# Reading the interface of a helical minibinder

The starting design was a 68-residue minibinder that laid its first helix across strands, loops and a helical stretch of its target, a nucleotide modification associated domain-containing protein from Pseudomonadota. Every structure and binding outcome here came from prediction, not measurement.

Target sequence: MTRILRYILQHDTSMAPCIDRGLVSLATCKPKIRASAKPGEWVVGFRPSPAPRGIVVWAGRVAHNVAVGDYERQHRGRSDAVYRAKRGGGFKRLRPDYHPEDDEFRKDTSAPVLIFDPDATWYFGVEPHMLPGKLIHLAAGGRGHRVNGVNEGDAAELQLWLSSIAAPGTCPPAQSRP

Starting binder: QLAEFQQAHTQLSLFSVAVRRAVAASGGKDPELVELLKEVLAIKEKASKILDKLQQEHDAQSSGDDDQ

Predicted structure:
């Protein structure tokens, strides 16, 4: 059974996820998702309250993961590639105003970067979509991990639904924040 | 080498999206573009399987060091 890892995207500032030239990555935030997700598994970001449950901002299938330092080397200049590996270990912060607290820095660098498959990734930004009734259970909250409550075939149905809305790689503007 | 193949796989996926957009722009009426899309997707499927195997081998060898 293919896992679908779900979370609430509280603030969409184009950093996590980062969308650039059709490639979607999750290089900061969400260390538990980043540590757990494997190639072929899905990540879904939902709109926060007060929006209704089940409004999808983005969804993607993981293509592979990359260690934080390797990611910066592979993708220099990408806005979420903010941690450069040092020769003796640890990371140089290329954007010191981003996540200035040590705890945030530690969490960001504690898990690999997820690279999502452009053929199986949708970013809706300011035009999000409600899950269909057959998938609304994916938006259920609870005490368990946000990986629970996935039925056999849900990942295939999710991909079919996303494909019915738009071609993968569609990238409307990110949600702005005051 | 895993890192280089990861980057190549990403570029292949981006190319397939671009070809799909070109097929859509032609209304599906350009048979060479339709055939190209089919060929690219077949190549990508093979590349995805190879990448999955390389990633699994890398993960299984997480404690294995090169002779340094």
């Amino acid at each position: 059974m293919t896992r679908i890892l779900r979370y609430i995207l509280q603030h969409d500032t184009s950093m996590a996820p980062c969308i650039d030239r059709g490639l979607v990555s999750l290089a900061t935030c969400k260390p538990k998702i980043r540590a757990s997700a494997k190639p072929g598994e899905w990540v879904v970001g939902f709109r926060p309250s007060p929006a209704p449950r089940g409004i999808v901002v983005w969804a993607g299938r993981v293509a592979h993961n990359v260690a934080v330092g390797d990611y910066e080397r592979q993708h220099r200049g990408r806005s979420d590639a903010v941690y450069r590996a040092k020769r003796g270990g640890g990371f140089k912060r290329l954007r010191p105003d981003y996540h200035p607290e040590d705890d945030e820095f530690r969490k960001d660098t504690s898990a690999p970067v997820l690279i999502f498959d452009p053929d199986a990734t949708w970013y809706f930004g300011v035009e999000p979509h409600m899950l269909p009734g057959k998938l609304i259970h994916l938006a259920a909250g609870g005490r368990g991990h946000r990986v629970n409550g996935v039925n056999e075939g849900d990942a295939a149905e999710l991909q079919l639904w996303l494909s019915s809305i738009a071609a993968p790689g569609t990238c409307p503007p990110a949600q702005s924040r005051p | 080498q895993l890192a280089e193949f990861q980057q190549a796989h990403t570029q292949l996926s981006l190319f397939s999206v671009a070809v799909r957009r070109a097929v859509a722009a032609s209304g599906g009426k350009d048979p060479e573009l339709v055939e190209l899309l089919k060929e690219v997707l077949a190549i990508k499927e093979k590349a995805s399987k190879i990448l999955d195997k390389l990633q699994q081998e890398h993960d299984a060898q997480s404690s294995g060091d090169d002779d340094q």

Early in helix 1, binder Gln6 and Gln7 hydrogen-bonded to the target backbone at Asn65 and Gln74. In the middle, binder Thr10, Ser13 and Leu14 covered a largely nonpolar patch of target Gly22, Leu23 and Pro118. Farther along, binder Ser16 and Arg20 engaged target Asp119. Helix 2 added Lys44, paired with target Asp117 and Asp119, and Leu51, resting against target His64.

## Q6I/R20A

Compared with the starting design, Q6I/R20A was computed to be strongly negative for binding. Isoleucine could not supply binder Gln6's hydrogen bond to target Asn65, and alanine removed binder Arg20's salt bridge to target Asp119. The variant had no reliable placement, and either loss may have been responsible.

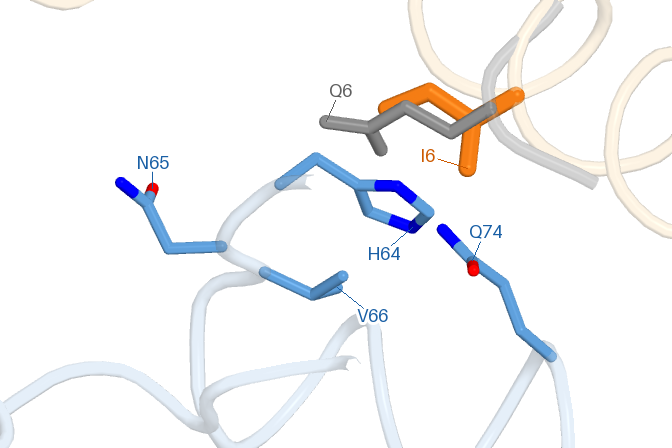
Q6I overlaid on the earlier pose, with the old side chain gray, the new one orange, and target His64, Asn65, Val66 and Gln74 blue. Only one of the repeated predictions is pictured each time, with dashes for its possible hydrogen bonds; only those that persist from model to model count as bonds in the text.

## S13K/Q55L

Owing to S13K/Q55L, the predicted complex weakened greatly. Binder Ser13 had sat against target Pro118, whereas Gln55 on helix 2 only grazed the target. A long, charged lysine may not have fitted the serine's space, though the new pose was too uncertain to tell.

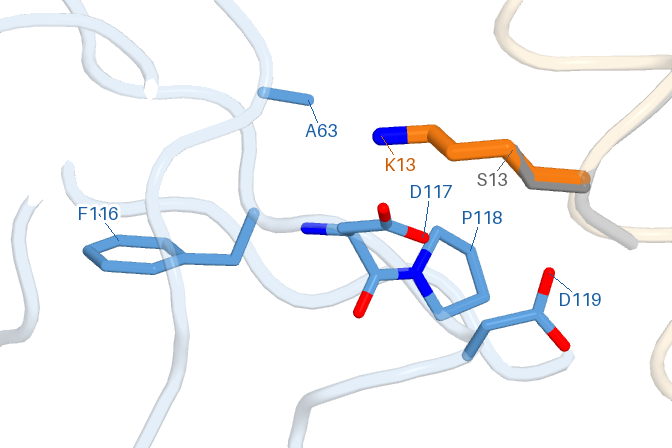
S13K overlaid on the earlier pose, near target Asp117, Pro118 and Asp119.

## Q7L/V17A

Modelled binding moved upward after Q7L/V17A, and this variant became the best design so far. Binder Leu7 gave up a hydrogen bond but still lay against target Gln74, while the smaller Ala17 kept target Pro118 and let go of Asp119.

Elsewhere, binder Ala3 gained a backbone hydrogen bond to target Gln74, and binder Gln6 reached target Val66. Binder Arg21 lost its bond to target Gly169, and binder Lys44 came near the like-charged target Arg61. The helix may have settled better at its N-terminal end, but neither substitution could be credited alone.

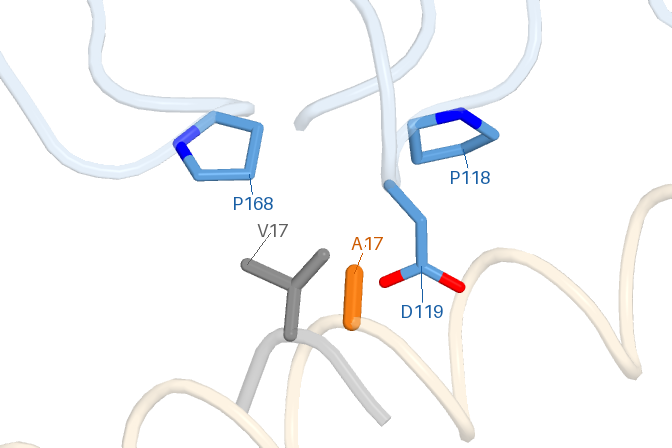
V17A beside target Pro118, Asp119 and Pro168.

## Q6M/K44L

Edited by Q6M/K44L, the binder was predicted to bind far less strongly than the best design so far, with no dependable pose. Binder Gln6 had hydrogen-bonded to target Asn65 and Gln74, and binder Lys44 had bridged target Asp117 and Asp119. Leucine would relieve any repulsion from target Arg61, but the lost polar interactions probably mattered more.

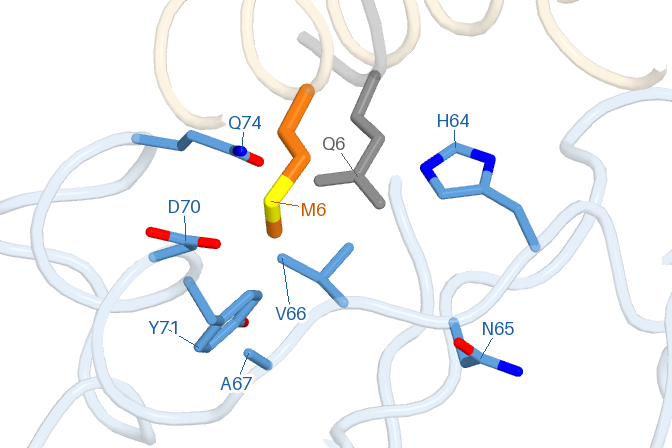
Q6M overlaid on the earlier pose, near target His64, Asn65, Val66 and Gln74.

## T10Q/Q55M

T10Q/Q55M severely impaired predicted binding and left the pose unresolved. Binder Thr10 had both touched target Leu23 and hydrogen-bonded to His64, a double role suited to its methyl and hydroxyl groups. Since binder Gln55 only brushed target Asn65, the longer side chain at position 10 was the likelier cause.

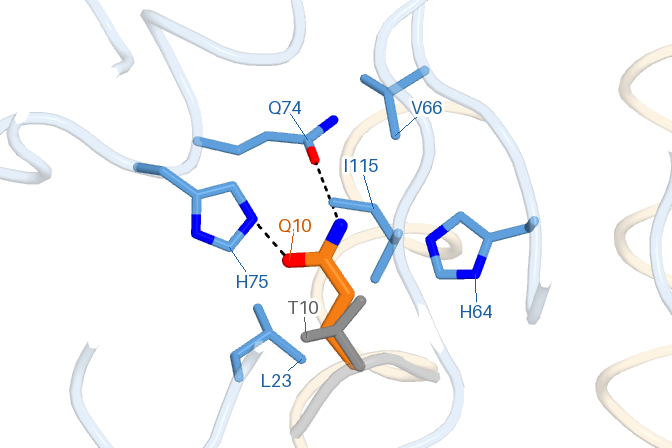
T10Q among target Leu23, His64, Val66 and Ile115.

## Q6Y/D52F

With Q6Y/D52F in the binder, predicted affinity fell steeply, and the binder adopted a different pose. Its Tyr6 left the target's His64–Val66 strand to hydrogen-bond with Arg47 and lie against Ala51, Pro52, Ile55 and Pro128. Binder position 52, formerly skimming target Pro39, now met Val126 and Pro178. The aromatic rings found nonpolar partners, but apparently too little to replace the original site.

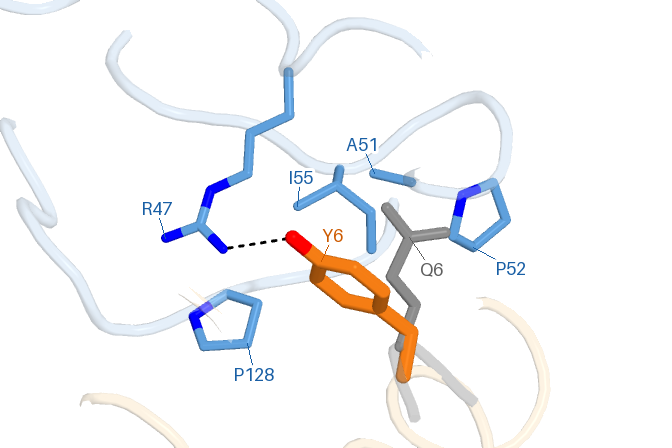
Q6Y near target Arg47, Pro52, Ile55 and Pro128, with the old binder overlaid on the new pose.

## Q6S/L7S

Against the best design so far, Q6S/L7S was computed to be heavily unfavorable for binding. No trustworthy pose emerged. Serine can hydrogen-bond, but was probably too short to reproduce binder Gln6's reach to target Asn65 or binder Leu7's contact with target Gln74.

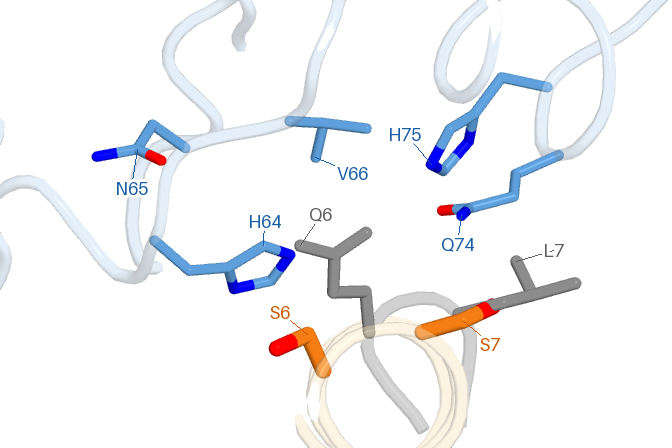
Q6S/L7S near target His64, Asn65, Val66 and Gln74.

## L7E/H9F

L7E/H9F weakened the modelled complex. Binder Glu7 still touched target Gln74, while Phe9 only skimmed target Ala63 and His64, loosening the contact His9 had made with the latter. The cost could have come from that loosening or from partly shielding a carboxylate from water.

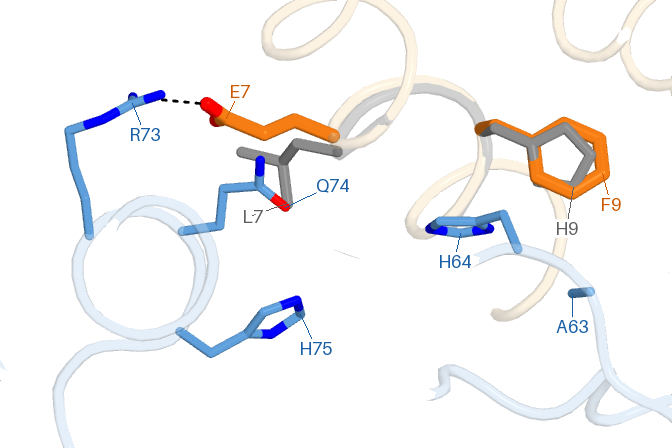
L7E/H9F beside target Ala63, His64, Arg73 and Gln74.

## L7Q/A17Q

After L7Q/A17Q, predicted binding moved sharply downward, and the binder could not be placed reliably. Its position 7 merely regained the starting glutamine, which had bonded to target Gln74. Suspicion therefore fell on binder Gln17, longer and more polar than the valine or alanine that had fitted against target Pro118.

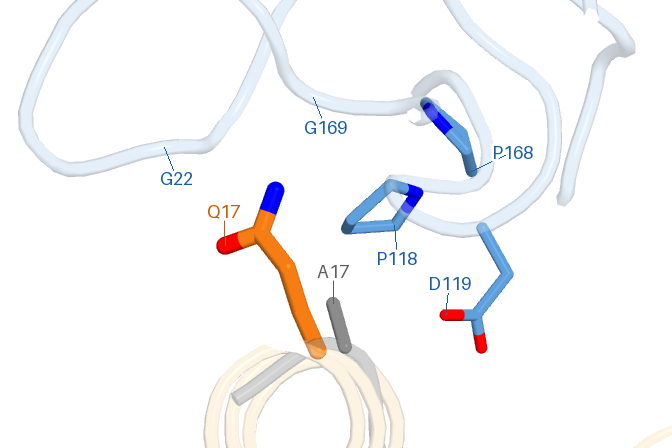
A17Q near target Gly22, Pro118, Asp119 and Pro168.

## S13F/L14G

Carrying S13F/L14G, the binder was expected to bind much less strongly, and its pose became uncertain. Its Leu14 had covered target Gly22, Leu23 and Pro118; glycine removes that side chain and tends to destabilize helices. Phenylalanine in place of binder Ser13 may also have crowded target Pro118.

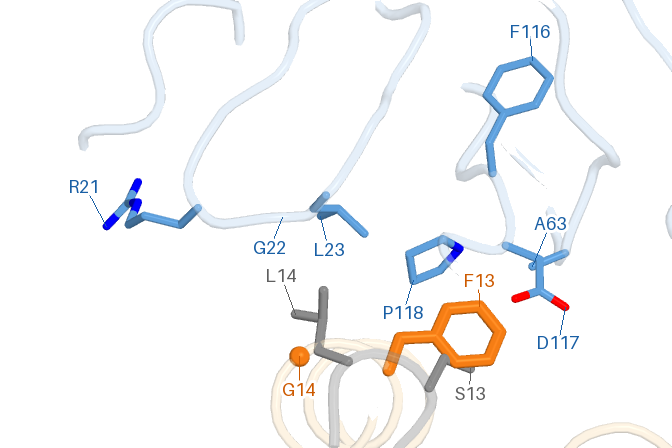
S13F/L14G facing target Gly22, Leu23 and Pro118.

## Q6L/L41K

Q6L/L41K greatly impaired computed binding, leaving no well-defined pose. Binder Leu41 had only grazed target Asp119, whereas binder Gln6 had bonded to target Asn65 and Gln74. Like the other replacements at position 6, leucine lacked glutamine's amide, which suggested that group mattered, although it was never changed alone.

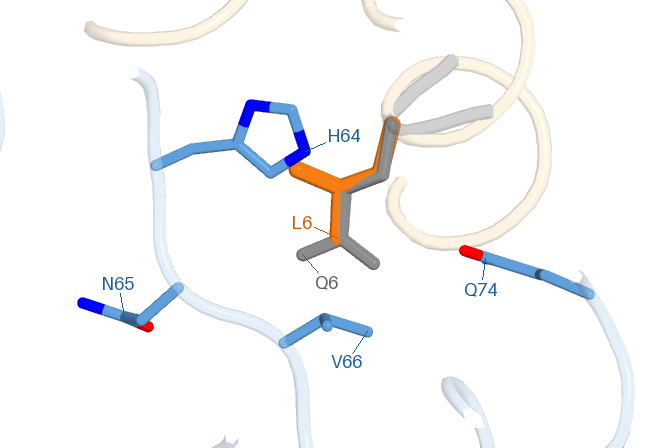
Q6L beside target His64, Asn65, Val66 and Gln74.

## E35K/S62Q

When E35K/S62Q went into the binder, predicted affinity held about level. Neither helix 2 position touched the target consistently before or after, which probably explained why even a charge reversal was tolerated. Q7L/V17A remained the best design so far.

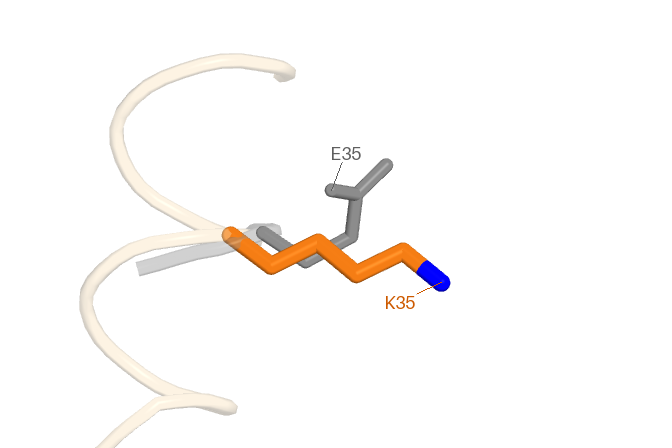
E35K, with no target residue close enough to draw.

## L41R/D52H

L41R/D52H was computed to be positive for binding, and both substitutions were carried forward. Binder Leu41 and Asp52 had brushed target Asp119 and Pro39, yet neither replacement made a lasting contact.

Instead, binder Arg20 gained hydrogen bonds to the backbones of target Pro118 and Pro168. Binder Lys44 no longer lay near target Arg61, and binder Ala17 lost touch with target Pro118. The benefit seemed indirect, perhaps from a small shift or a more positive binder facing the target's aspartates.

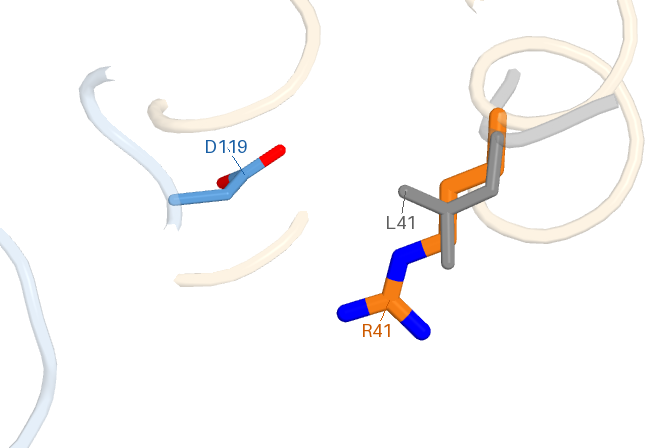
L41R with target Asp119.

## S13A/G64S

With S13A/G64S, the predicted complex stayed about as strong as before, and the pair was not kept. Binder Ala13 met target Pro118 as serine had, suggesting that small size mattered more than the hydroxyl. Binder position 64 stayed out of the interface, and binder Gln6 lost its hydrogen bond to target Gln74 at no evident cost.

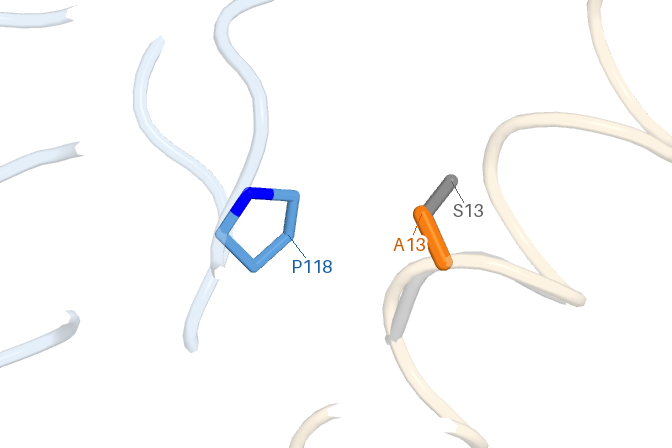
S13A beside target Pro118.

## D66S/D67S

Modelled binding moved upward after D66S/D67S, making this the best design so far. These binder positions near the C-terminus had no persistent target contact before or after, so contacts did not explain the gain. Removing two negative charges might have eased long-range repulsion.

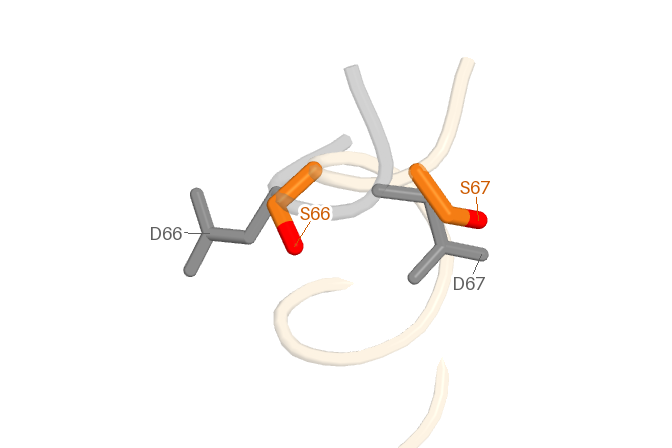
D66S/D67S, with no target residue close enough to draw.

## A3L/S16A

Edited by A3L/S16A, the binder was predicted to bind far less strongly. Its Leu3 kept alanine's contacts with target Asp70 and Gln74. Binder Ala16, however, lost serine's hydrogen bond to target Asp119, and binder Arg20 lost its bond to the target Pro118 backbone. Either those losses or the added bulk at position 3 could have been responsible.

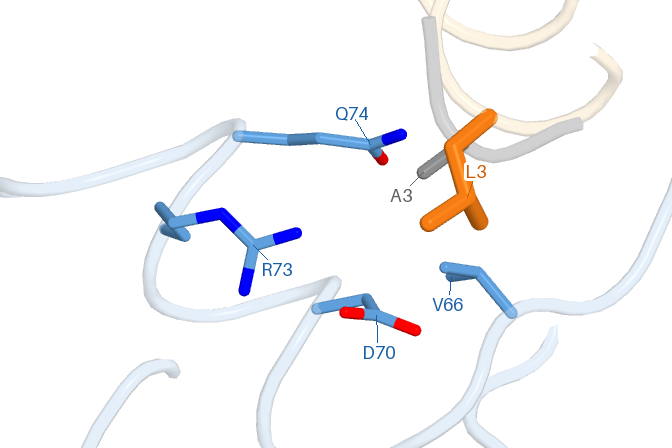
A3L near target Val66, Asp70, Arg73 and Gln74.

## H9F/S16A

H9F/S16A hardly moved predicted binding and was not kept. Binder position 9 only skimmed target Ala63 and His64 with either ring, and binder Ala16 again lost the hydrogen bond to target Asp119. That bond thus appeared dispensable. By inference, A3L was the likelier culprit in A3L/S16A, as was L7E in L7E/H9F, though that pair was tried on an earlier design.

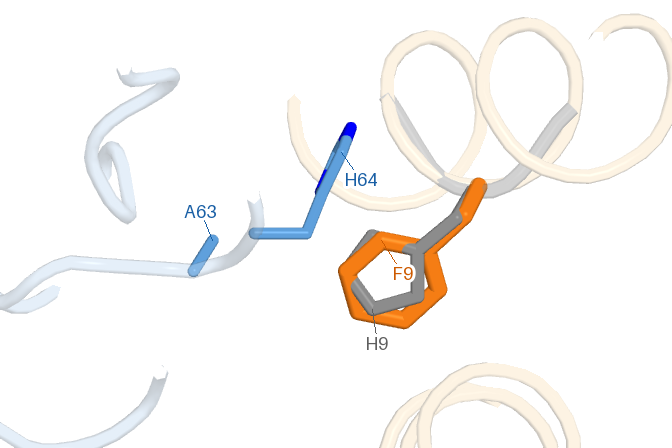
H9F beside target Ala63 and His64.

## The resulting design and what the target wants

The best design overall carried Q7L/V17A/L41R/D52H/D66S/D67S. It was predicted to bind far better than the start, with a confidently modelled interface.

Final binder: QLAEFQLAHTQLSLFSAAVRRAVAASGGKDPELVELLKEVRAIKEKASKILHKLQQEHDAQSSGDSSQ

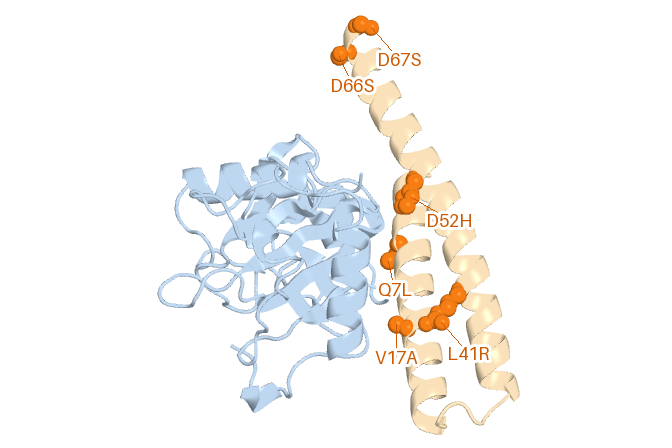
The final complex, with the target pale blue, the binder pale orange, and side chains that differ from the start as orange spheres.

The predictions favored a first helix with polar anchors on either side of a close-fitting middle. At one end they favored binder Gln6, bonded to the target Asn65 backbone and lying against His64 and Val66. It was flanked by a small Ala3 at target Asp70 and by Leu7 at target Gln74, with binder Leu51 supporting from helix 2. The middle appeared to need a compact Thr10, serine or alanine at position 13, and a hydrophobic Leu14 over target Gly22 and Leu23. At the other end, the favored designs kept binder position 17 small and used Arg20 and Lys44 to meet the acidic loop holding target Asp117 and Asp119. Less negative charge on helix 2 also accompanied predicted gains.

The predictions argued against replacing binder Gln6, enlarging positions 3, 10, 13 or 17, placing an acid at 7, or stripping away Leu14 or either basic anchor. Because the substitutions all came in pairs, each of these preferences remains an inference.